# Substitutions in a nanobody directed at a DUF2249 protein

The target is a DUF2249 domain-containing protein from Actinomycetes, and the sequence used here may represent one domain of it.

Target sequence: MKNLSILRRNTVMSLPISEKKGGCGCGHHNETPTLDARDLSPAIRHGAILGAIGQLQSGSSMDLIAPHNPLPLLEQVYELFGASVEITYVSEDPWTLNFAKS

Starting nanobody: QVQLQESGGGLVQAGGSLRLSCAASGNIDDILGMGWYRQAPGKEREFVASISYDGSTKYADSVKGRFTISRDNAKNTVYLQMNSLKPEDTAVYYCAVRAVLRGSRNVILEYWGQGTQVTVSS

Co-folded model of the target and the binder:
Amino acid sequence: MKNLSILRRNTVMSLPISEKKGGCGCGHHNETPTLDARDLSPAIRHGAILGAIGQLQSGSSMDLIAPHNPLPLLEQVYELFGASVEITYVSEDPWTLNFAKS
Amino acid sequence: QVQLQESGGGLVQAGGSLRLSCAASGNIDDILGMGWYRQAPGKEREFVASISYDGSTKYADSVKGRFTISRDNAKNTVYLQMNSLKPEDTAVYYCAVRAVLRGSRNVILEYWGQGTQVTVSS
Repeated sequence: MKNLSILRRNTVMSLPISEKKGGCGCGHHNETPTLDARDLSPAIRHGAILGAIGQLQSGSSMDLIAPHNPLPLLEQVYELFGASVEITYVSEDPWTLNFAKS
Repeated sequence: QVQLQESGGGLVQAGGSLRLSCAASGNIDDILGMGWYRQAPGKEREFVASISYDGSTKYADSVKGRFTISRDNAKNTVYLQMNSLKPEDTAVYYCAVRAVLRGSRNVILEYWGQGTQVTVSS
């Protein structure tokens, strides 16, 4: 049985839903939002990624570009979201994964 | 396919020790967490111990200080050293492994062993 606890939810970094360059004005119709974690400070990287995944609506997905095969992150995603988040490898150079919320 | 082979169970006197092993084999790209669960007759399966990808360990309160989990990544094997065994530890012990198969849809898969009996006599 869980004891009473008070959790302070950190502010999640905003997802880069649209990019300044490279997308058309209708990109949101067909483009998957992408978070490039290679640009994130290691101190906040995991929290930012987990926050972004947690904000996904049912039926939505996002891509993550990572500097390495992100095995520790995958373990955390599985523990937090289980089957509600489907994970797929998109490429390995650069490491790119898709996270889809069911 | 992925297969789990448990070994090391058996009959032991109270106060004795056993070491369980579980080797994962097959077409596995990576292994994340590994762990042990147990189920006594008429009871639900309960958590015993786990070891994460980074080596962090967790234990059920009932086994802390008596059981030690470890892993050998070169052999894809997890171990459970069980010391100071009690009759209450009698159960079928199951190995569980979370594996990454990069080519599958939803790349994290959980596999369970068939179980190995541990019986602790008083």

The site on the target combines a helix (L71, L74, E75, Y78, E79), a strand (E86 to Y89) and nearby loops, offering hydrophobic and aromatic side chains interspersed with glutamates. The starting nanobody meets the helix with CDR1 and CDR2, while CDR3 spans both helix and strand. Residues are numbered sequentially along each chain, without an antibody numbering scheme.

All structures and binding changes described here are computational predictions, not experimental observations. Each variant is made from the current lead, the best design so far, and compared with it.

1. The nanobody substitutions L32I and N106F together rank far lower than the starting design. Originally, L32 in CDR1 rests against target L71, L74 and E75, while N106 in CDR3 contacts target E86 and hydrogen-bonds to the backbone of I87. Isoleucine branches closer to the backbone than leucine, and phenylalanine replaces a small polar amide with a bulky ring. Either could spoil the fit, but the variant cannot be placed reliably on the target, so the cause is unresolved.

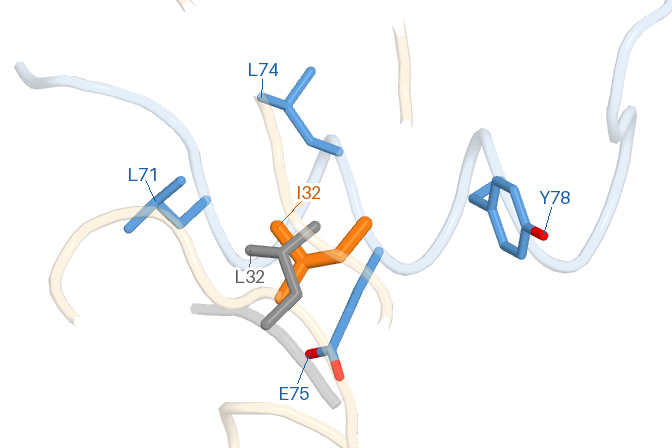
L32I is shown near target L71, L74, E75 and Y78, with the old side chain in gray, the new one in orange and target residues in blue. Here and below, any dashes link polar atoms that lie close in one sampled model; a bond that most other predictions lack is treated as absent in the text.

2. With D30Q and R102M, predicted binding is greatly reduced. In the starting design, D30 lies against target L71, and R102 contacts target Y89 and forms a salt bridge with E92. Methionine is long and flexible but uncharged, so losing that bridge is a plausible cost. No dependable binding geometry emerges to confirm this, and the starting design remains the current lead.

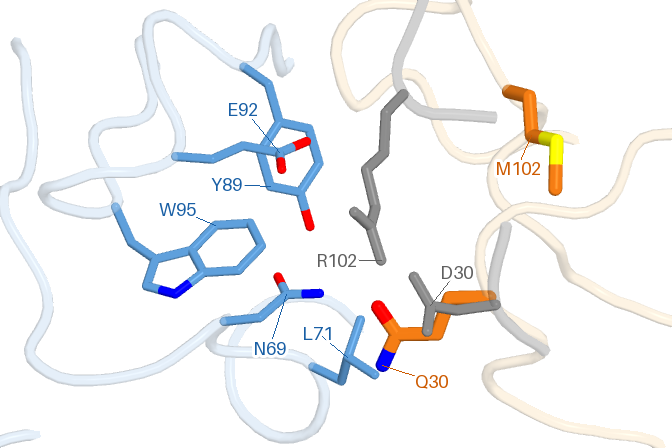
D30Q and R102M are overlaid on the earlier design's pose, near target N69, L71, Y89, E92 and W95.

3. Combining G33R in CDR1 with Y53H in CDR2 improves predicted binding. G33 offers target E75 only a backbone hydrogen bond, whereas R33 lies along that glutamate and forms a salt bridge. H53 merely grazes target L71, giving up the tyrosine's contacts with P72 and E75. Elsewhere, binder R98 gains a salt bridge to E75, V100 and R102 reach target Y89 and W95 respectively, and L32 loses touch with target L74. Positive charge beside the acidic helix is a likely benefit, although the pair is tested together. Both substitutions are carried forward.

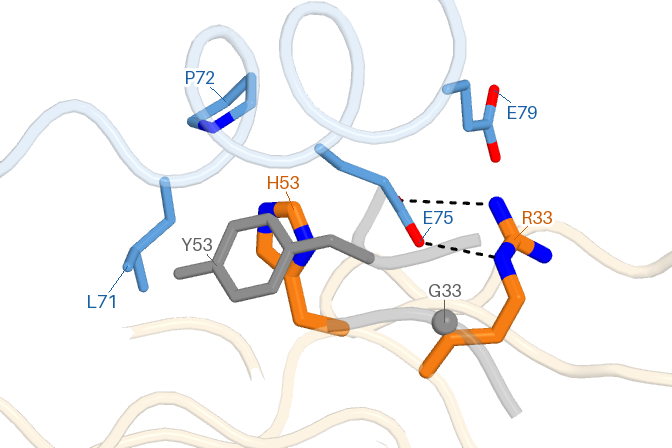
G33R and Y53H are shown with target L71, P72, E75 and E79.

4. V107F makes predicted affinity fall sharply. In the current lead, V107 of CDR3 forms a backbone-to-backbone hydrogen bond with target I87 and fits against I87, T88 and Y89. A residue held this close to a strand may have no room for a phenyl ring. Crowding remains an inference, because the variant has no reliable modelled placement.

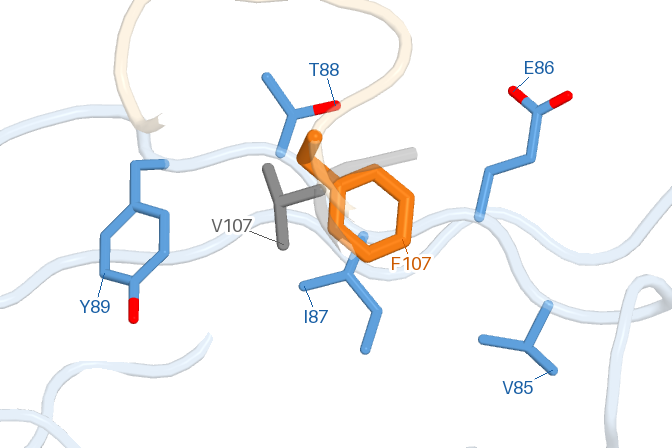
V107F is shown beside the target segment from V85 to Y89.

5. V107A, at the same position, ranks higher. Alanine preserves the backbone hydrogen bond and the contacts with target I87 and Y89, but no longer leans on T88. The nanobody shifts, and its H53 settles against target L71. Taken with the phenylalanine result, this suggests that a small side chain lets CDR3 sit more comfortably along the strand. This variant becomes the current lead.

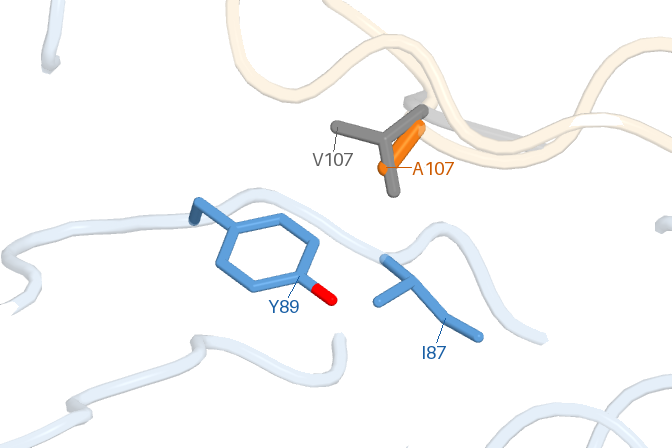
V107A is shown with target I87 and Y89, with the previous binder superimposed on the new pose.

6. The predicted effect of R98K with S104T is negative. Like arginine, K98 forms salt bridges with target E75 and E79 and contacts Y78, while T104, like serine, only brushes target T88. The pose shifts, but these contacts do not explain the decline. Even conservative substitutions can matter, and neither is kept.

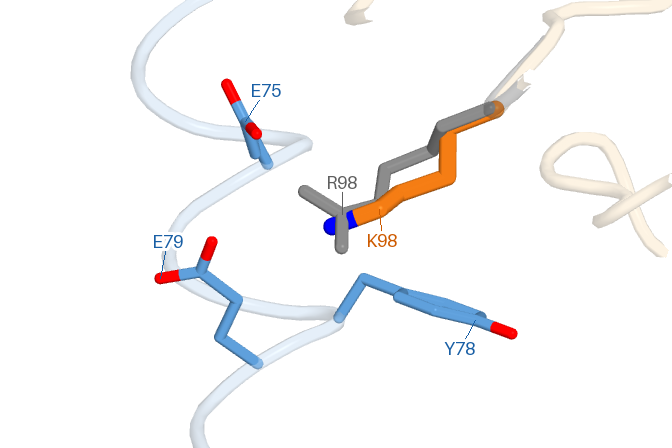
R98K is shown among target E75, Y78 and E79, with the previous binder superimposed on the new pose.

7. Introducing A107P and E110P is expected to reduce affinity substantially. P107 loses the backbone hydrogen bond to target I87 and retains only a glancing contact with T88. P110 gives up the glutamate's hydrogen bond and packing with target Y78. As the nanobody moves, its R98, R105 and N106 also lose interactions with target E75, T88 and E86, respectively. Proline has no backbone NH to donate and restricts the loop's shape, so disrupted strand pairing is a reasonable explanation, though either proline may contribute.

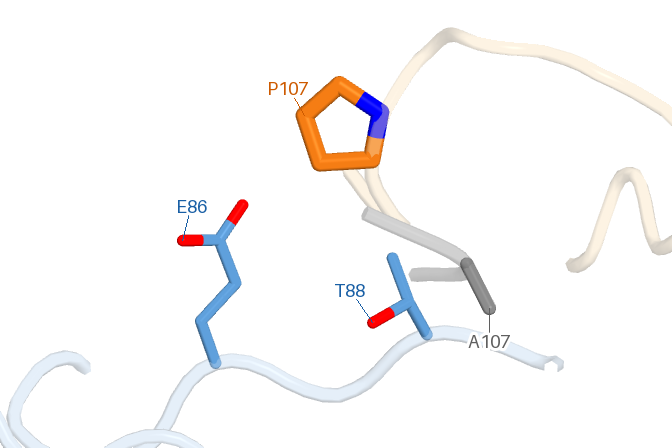
A107P is shown near target E86 and T88, with the previous binder superimposed on the new pose.

8. R105P leaves predicted binding essentially unchanged. Although R105 forms a salt bridge with target E86 in the starting design, its contact in the current lead is a backbone hydrogen bond to T88. Proline preserves this bond, presumably through its carbonyl oxygen. Tolerance of proline thus seems to depend on which backbone atoms a position uses. The current lead retains arginine.

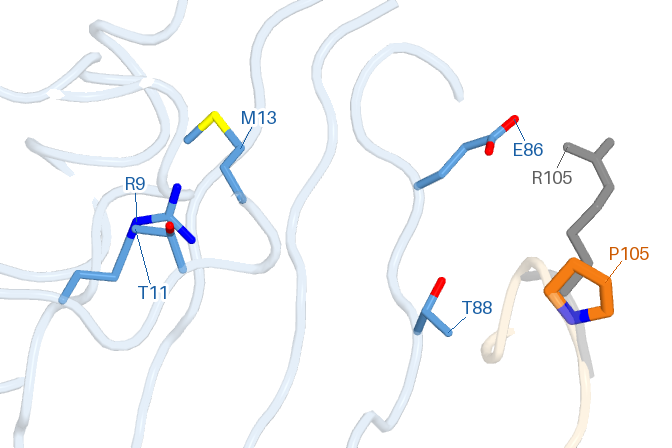
R105P is shown with target R9, T11, M13, E86 and T88.

9. Predicted affinity rises with I108V and L109S. V108 occupies the same hydrophobic patch as isoleucine, formed by target L74, Y78 and I87. S109 lightly touches Y78, where leucine has no persistent target contact. Meanwhile, binder A107 loses its packing against I87, and binder E110 disengages from Y78. These contacts offer no clear reason for the gain, although smaller side chains might ease the fit of the loop. Both substitutions enter the current lead.

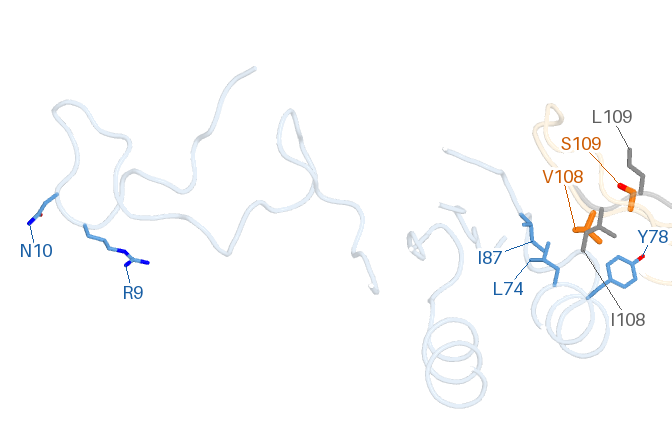
I108V and L109S are shown with target R9, N10, L74, Y78 and I87.

10. A variant carrying L32I and R102V ranks far lower. L32 in the current lead contacts target L71 and L74, whereas I32 contacts L74 and E75. V102 still meets target Y89, but loses the arginine's contact with W95 and its salt bridge with E92. A short, neutral side chain seems poorly suited to this aromatic and acidic corner, though the lost L71 contact may matter too.

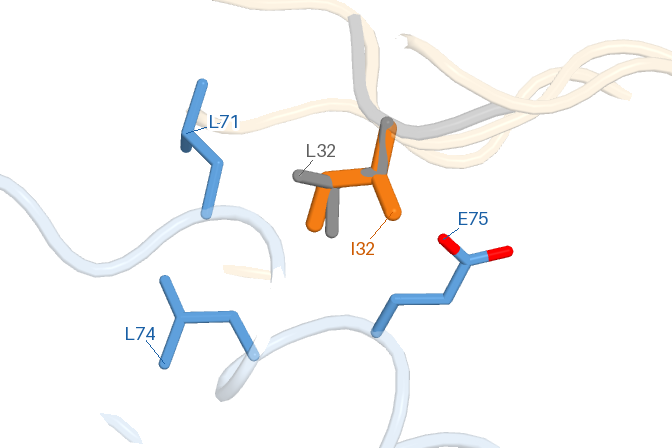
L32I is shown against target L71, L74 and E75.

11. R98A together with V100W has a strongly negative predicted effect. Alanine cannot reproduce the salt bridges from R98 to target E75 and E79, and is probably too short to reach Y78. Tryptophan adds considerable bulk where V100 meets target Y89. Lost charge pairing and crowding are both plausible, but the modelled complex is too uncertain to distinguish them.

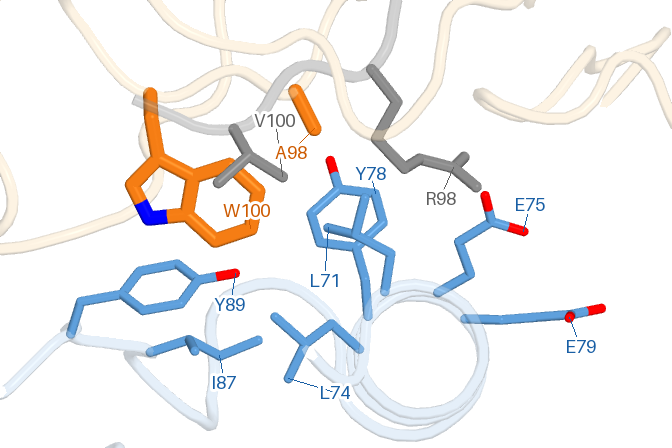
R98A and V100W are shown with target residues including E75, Y78, E79 and Y89.

12. V100D alone greatly reduces predicted binding. Aspartate maintains contact with target Y89 and even adds a hydrogen bond to it, while binder D30 loses its hydrogen bond to target N69. The likely difficulty is the cost of stripping water from a carboxylate and placing it against an already acidic site. A new hydrogen bond need not repay that cost, and valine stays.

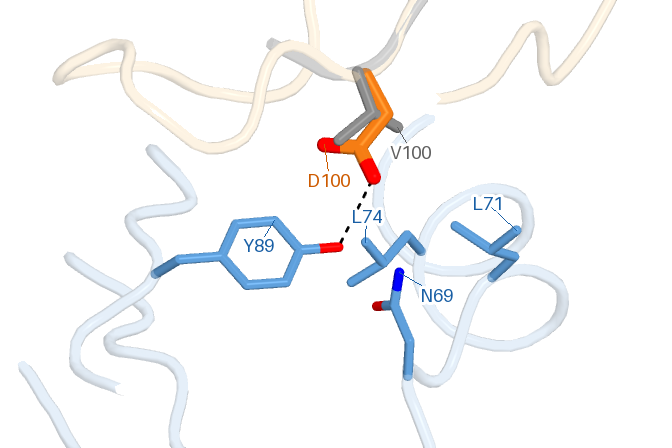
V100D is shown with target N69, L71, L74 and Y89.

13. H53Y restores the original CDR2 residue and ranks about level with the current lead. Tyrosine contacts target P72 in place of the histidine's L71, and binder L32 gains contact with target E75. The two rings appear interchangeable in this background, which indirectly points to G33R as the useful substitution in variant 3. Histidine is retained.

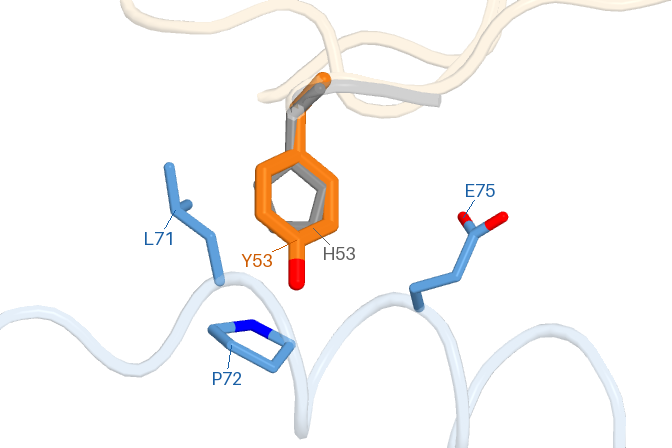
H53Y is shown beside target L71, P72 and E75.

14. When L32V is paired with S104Y, predicted affinity falls steeply. Valine shortens the side chain that reaches target L71 and L74, and tyrosine puts a large ring where S104 only skims target I87 and T88. The new contacts cannot be assigned with confidence. Every variant that replaces L32 has ranked far lower, suggesting that leucine's shape matters, but each also carries another substitution.

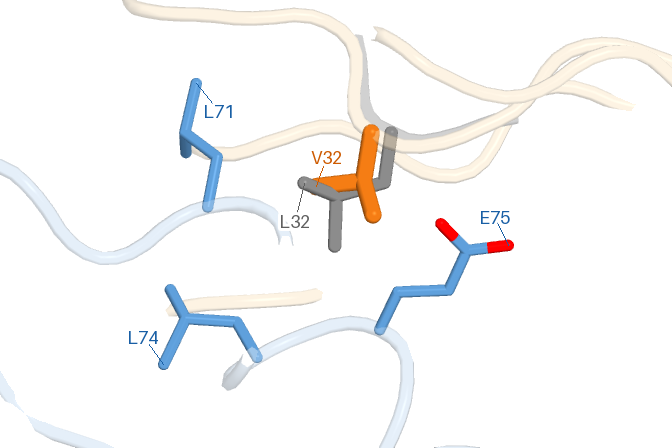
L32V is shown with target L71, L74 and E75.

15. R102F with N106D is expected to reduce affinity. F102 keeps the contacts with target Y89 and W95 and adds one with L4, but cannot form the salt bridge to E92. D106 preserves the hydrogen bond to the backbone of target I87 while bringing a negative charge close to E86. Lost attraction, added repulsion or both may account for the result, and the current lead stands.

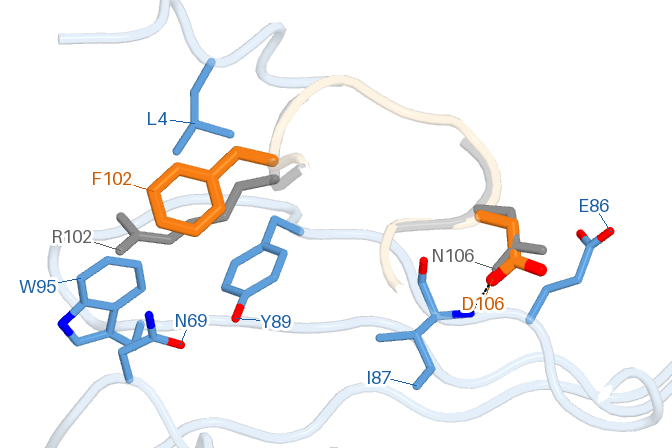
R102F and N106D are shown near target L4, E86, I87, Y89 and W95, with the previous binder superimposed on the new pose.

16. R105P, now tested on the current lead containing V108 and S109, again produces no appreciable change in predicted binding. The backbone hydrogen bond to target T88 persists with either residue. This agreement across backgrounds suggests that the arginine side chain contributes little here. The substitution is not adopted.

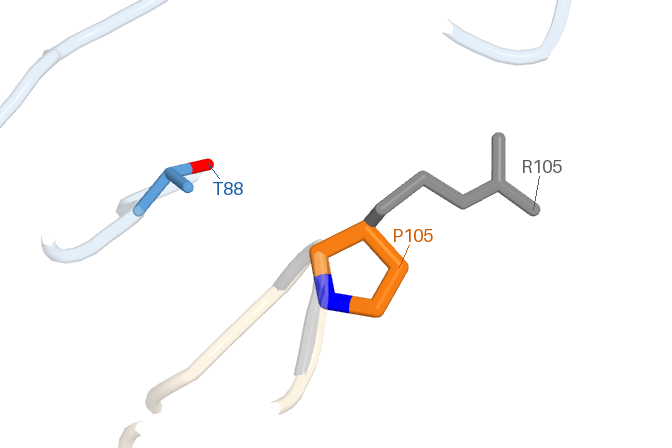
R105P is shown next to target T88.

The best design overall is variant 9, which carries G33R, Y53H, V107A, I108V and L109S. It ranks far higher than the starting nanobody, and its interface is predicted with confidence.

Final nanobody: QVQLQESGGGLVQAGGSLRLSCAASGNIDDILRMGWYRQAPGKEREFVASISHDGSTKYADSVKGRFTISRDNAKNTVYLQMNSLKPEDTAVYYCAVRAVLRGSRNAVSEYWGQGTQVTVSS

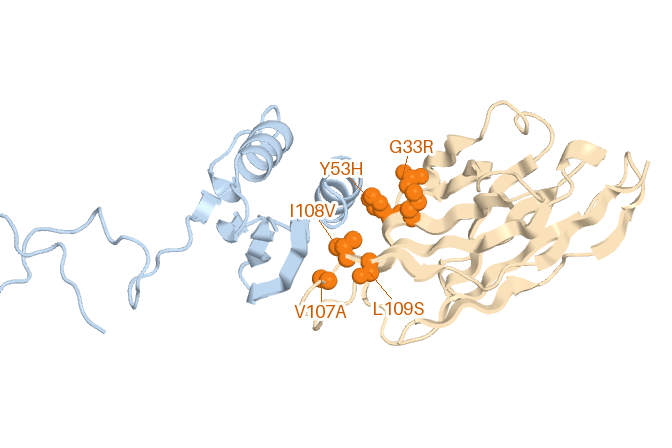
The final complex is shown with the target in pale blue, the nanobody in pale orange and the side chains that differ from the start as orange spheres.

Against this target, the predictions favor long, positively charged side chains facing the glutamates: binder R33 at target E75, R98 at E75 and E79, and R102 at E92, where it also lies against Y89 and W95. Between these charges, they favor moderately sized aliphatic residues, with binder L32 on target L71 and L74, V100 on Y89, and V108 among L74, Y78 and I87. Binder D30 adds a hydrogen bond to target N69. Most of these preferences rest on paired substitutions, so their individual weights are uncertain.

Along the target strand, the predictions favor hydrogen bonds involving the backbone, made by binder positions 105 to 107, with neutral asparagine at 106 and a small residue that retains its NH at 107. Binder position 53 accepts histidine or tyrosine, and 105 accepts arginine or proline. The clearest things to avoid in the binder are bulk at 107 and negative charge at 100. Paired substitutions also argue against prolines at 107 and 110, an acidic residue beside target E86, and replacing binder L32, R98 or R102.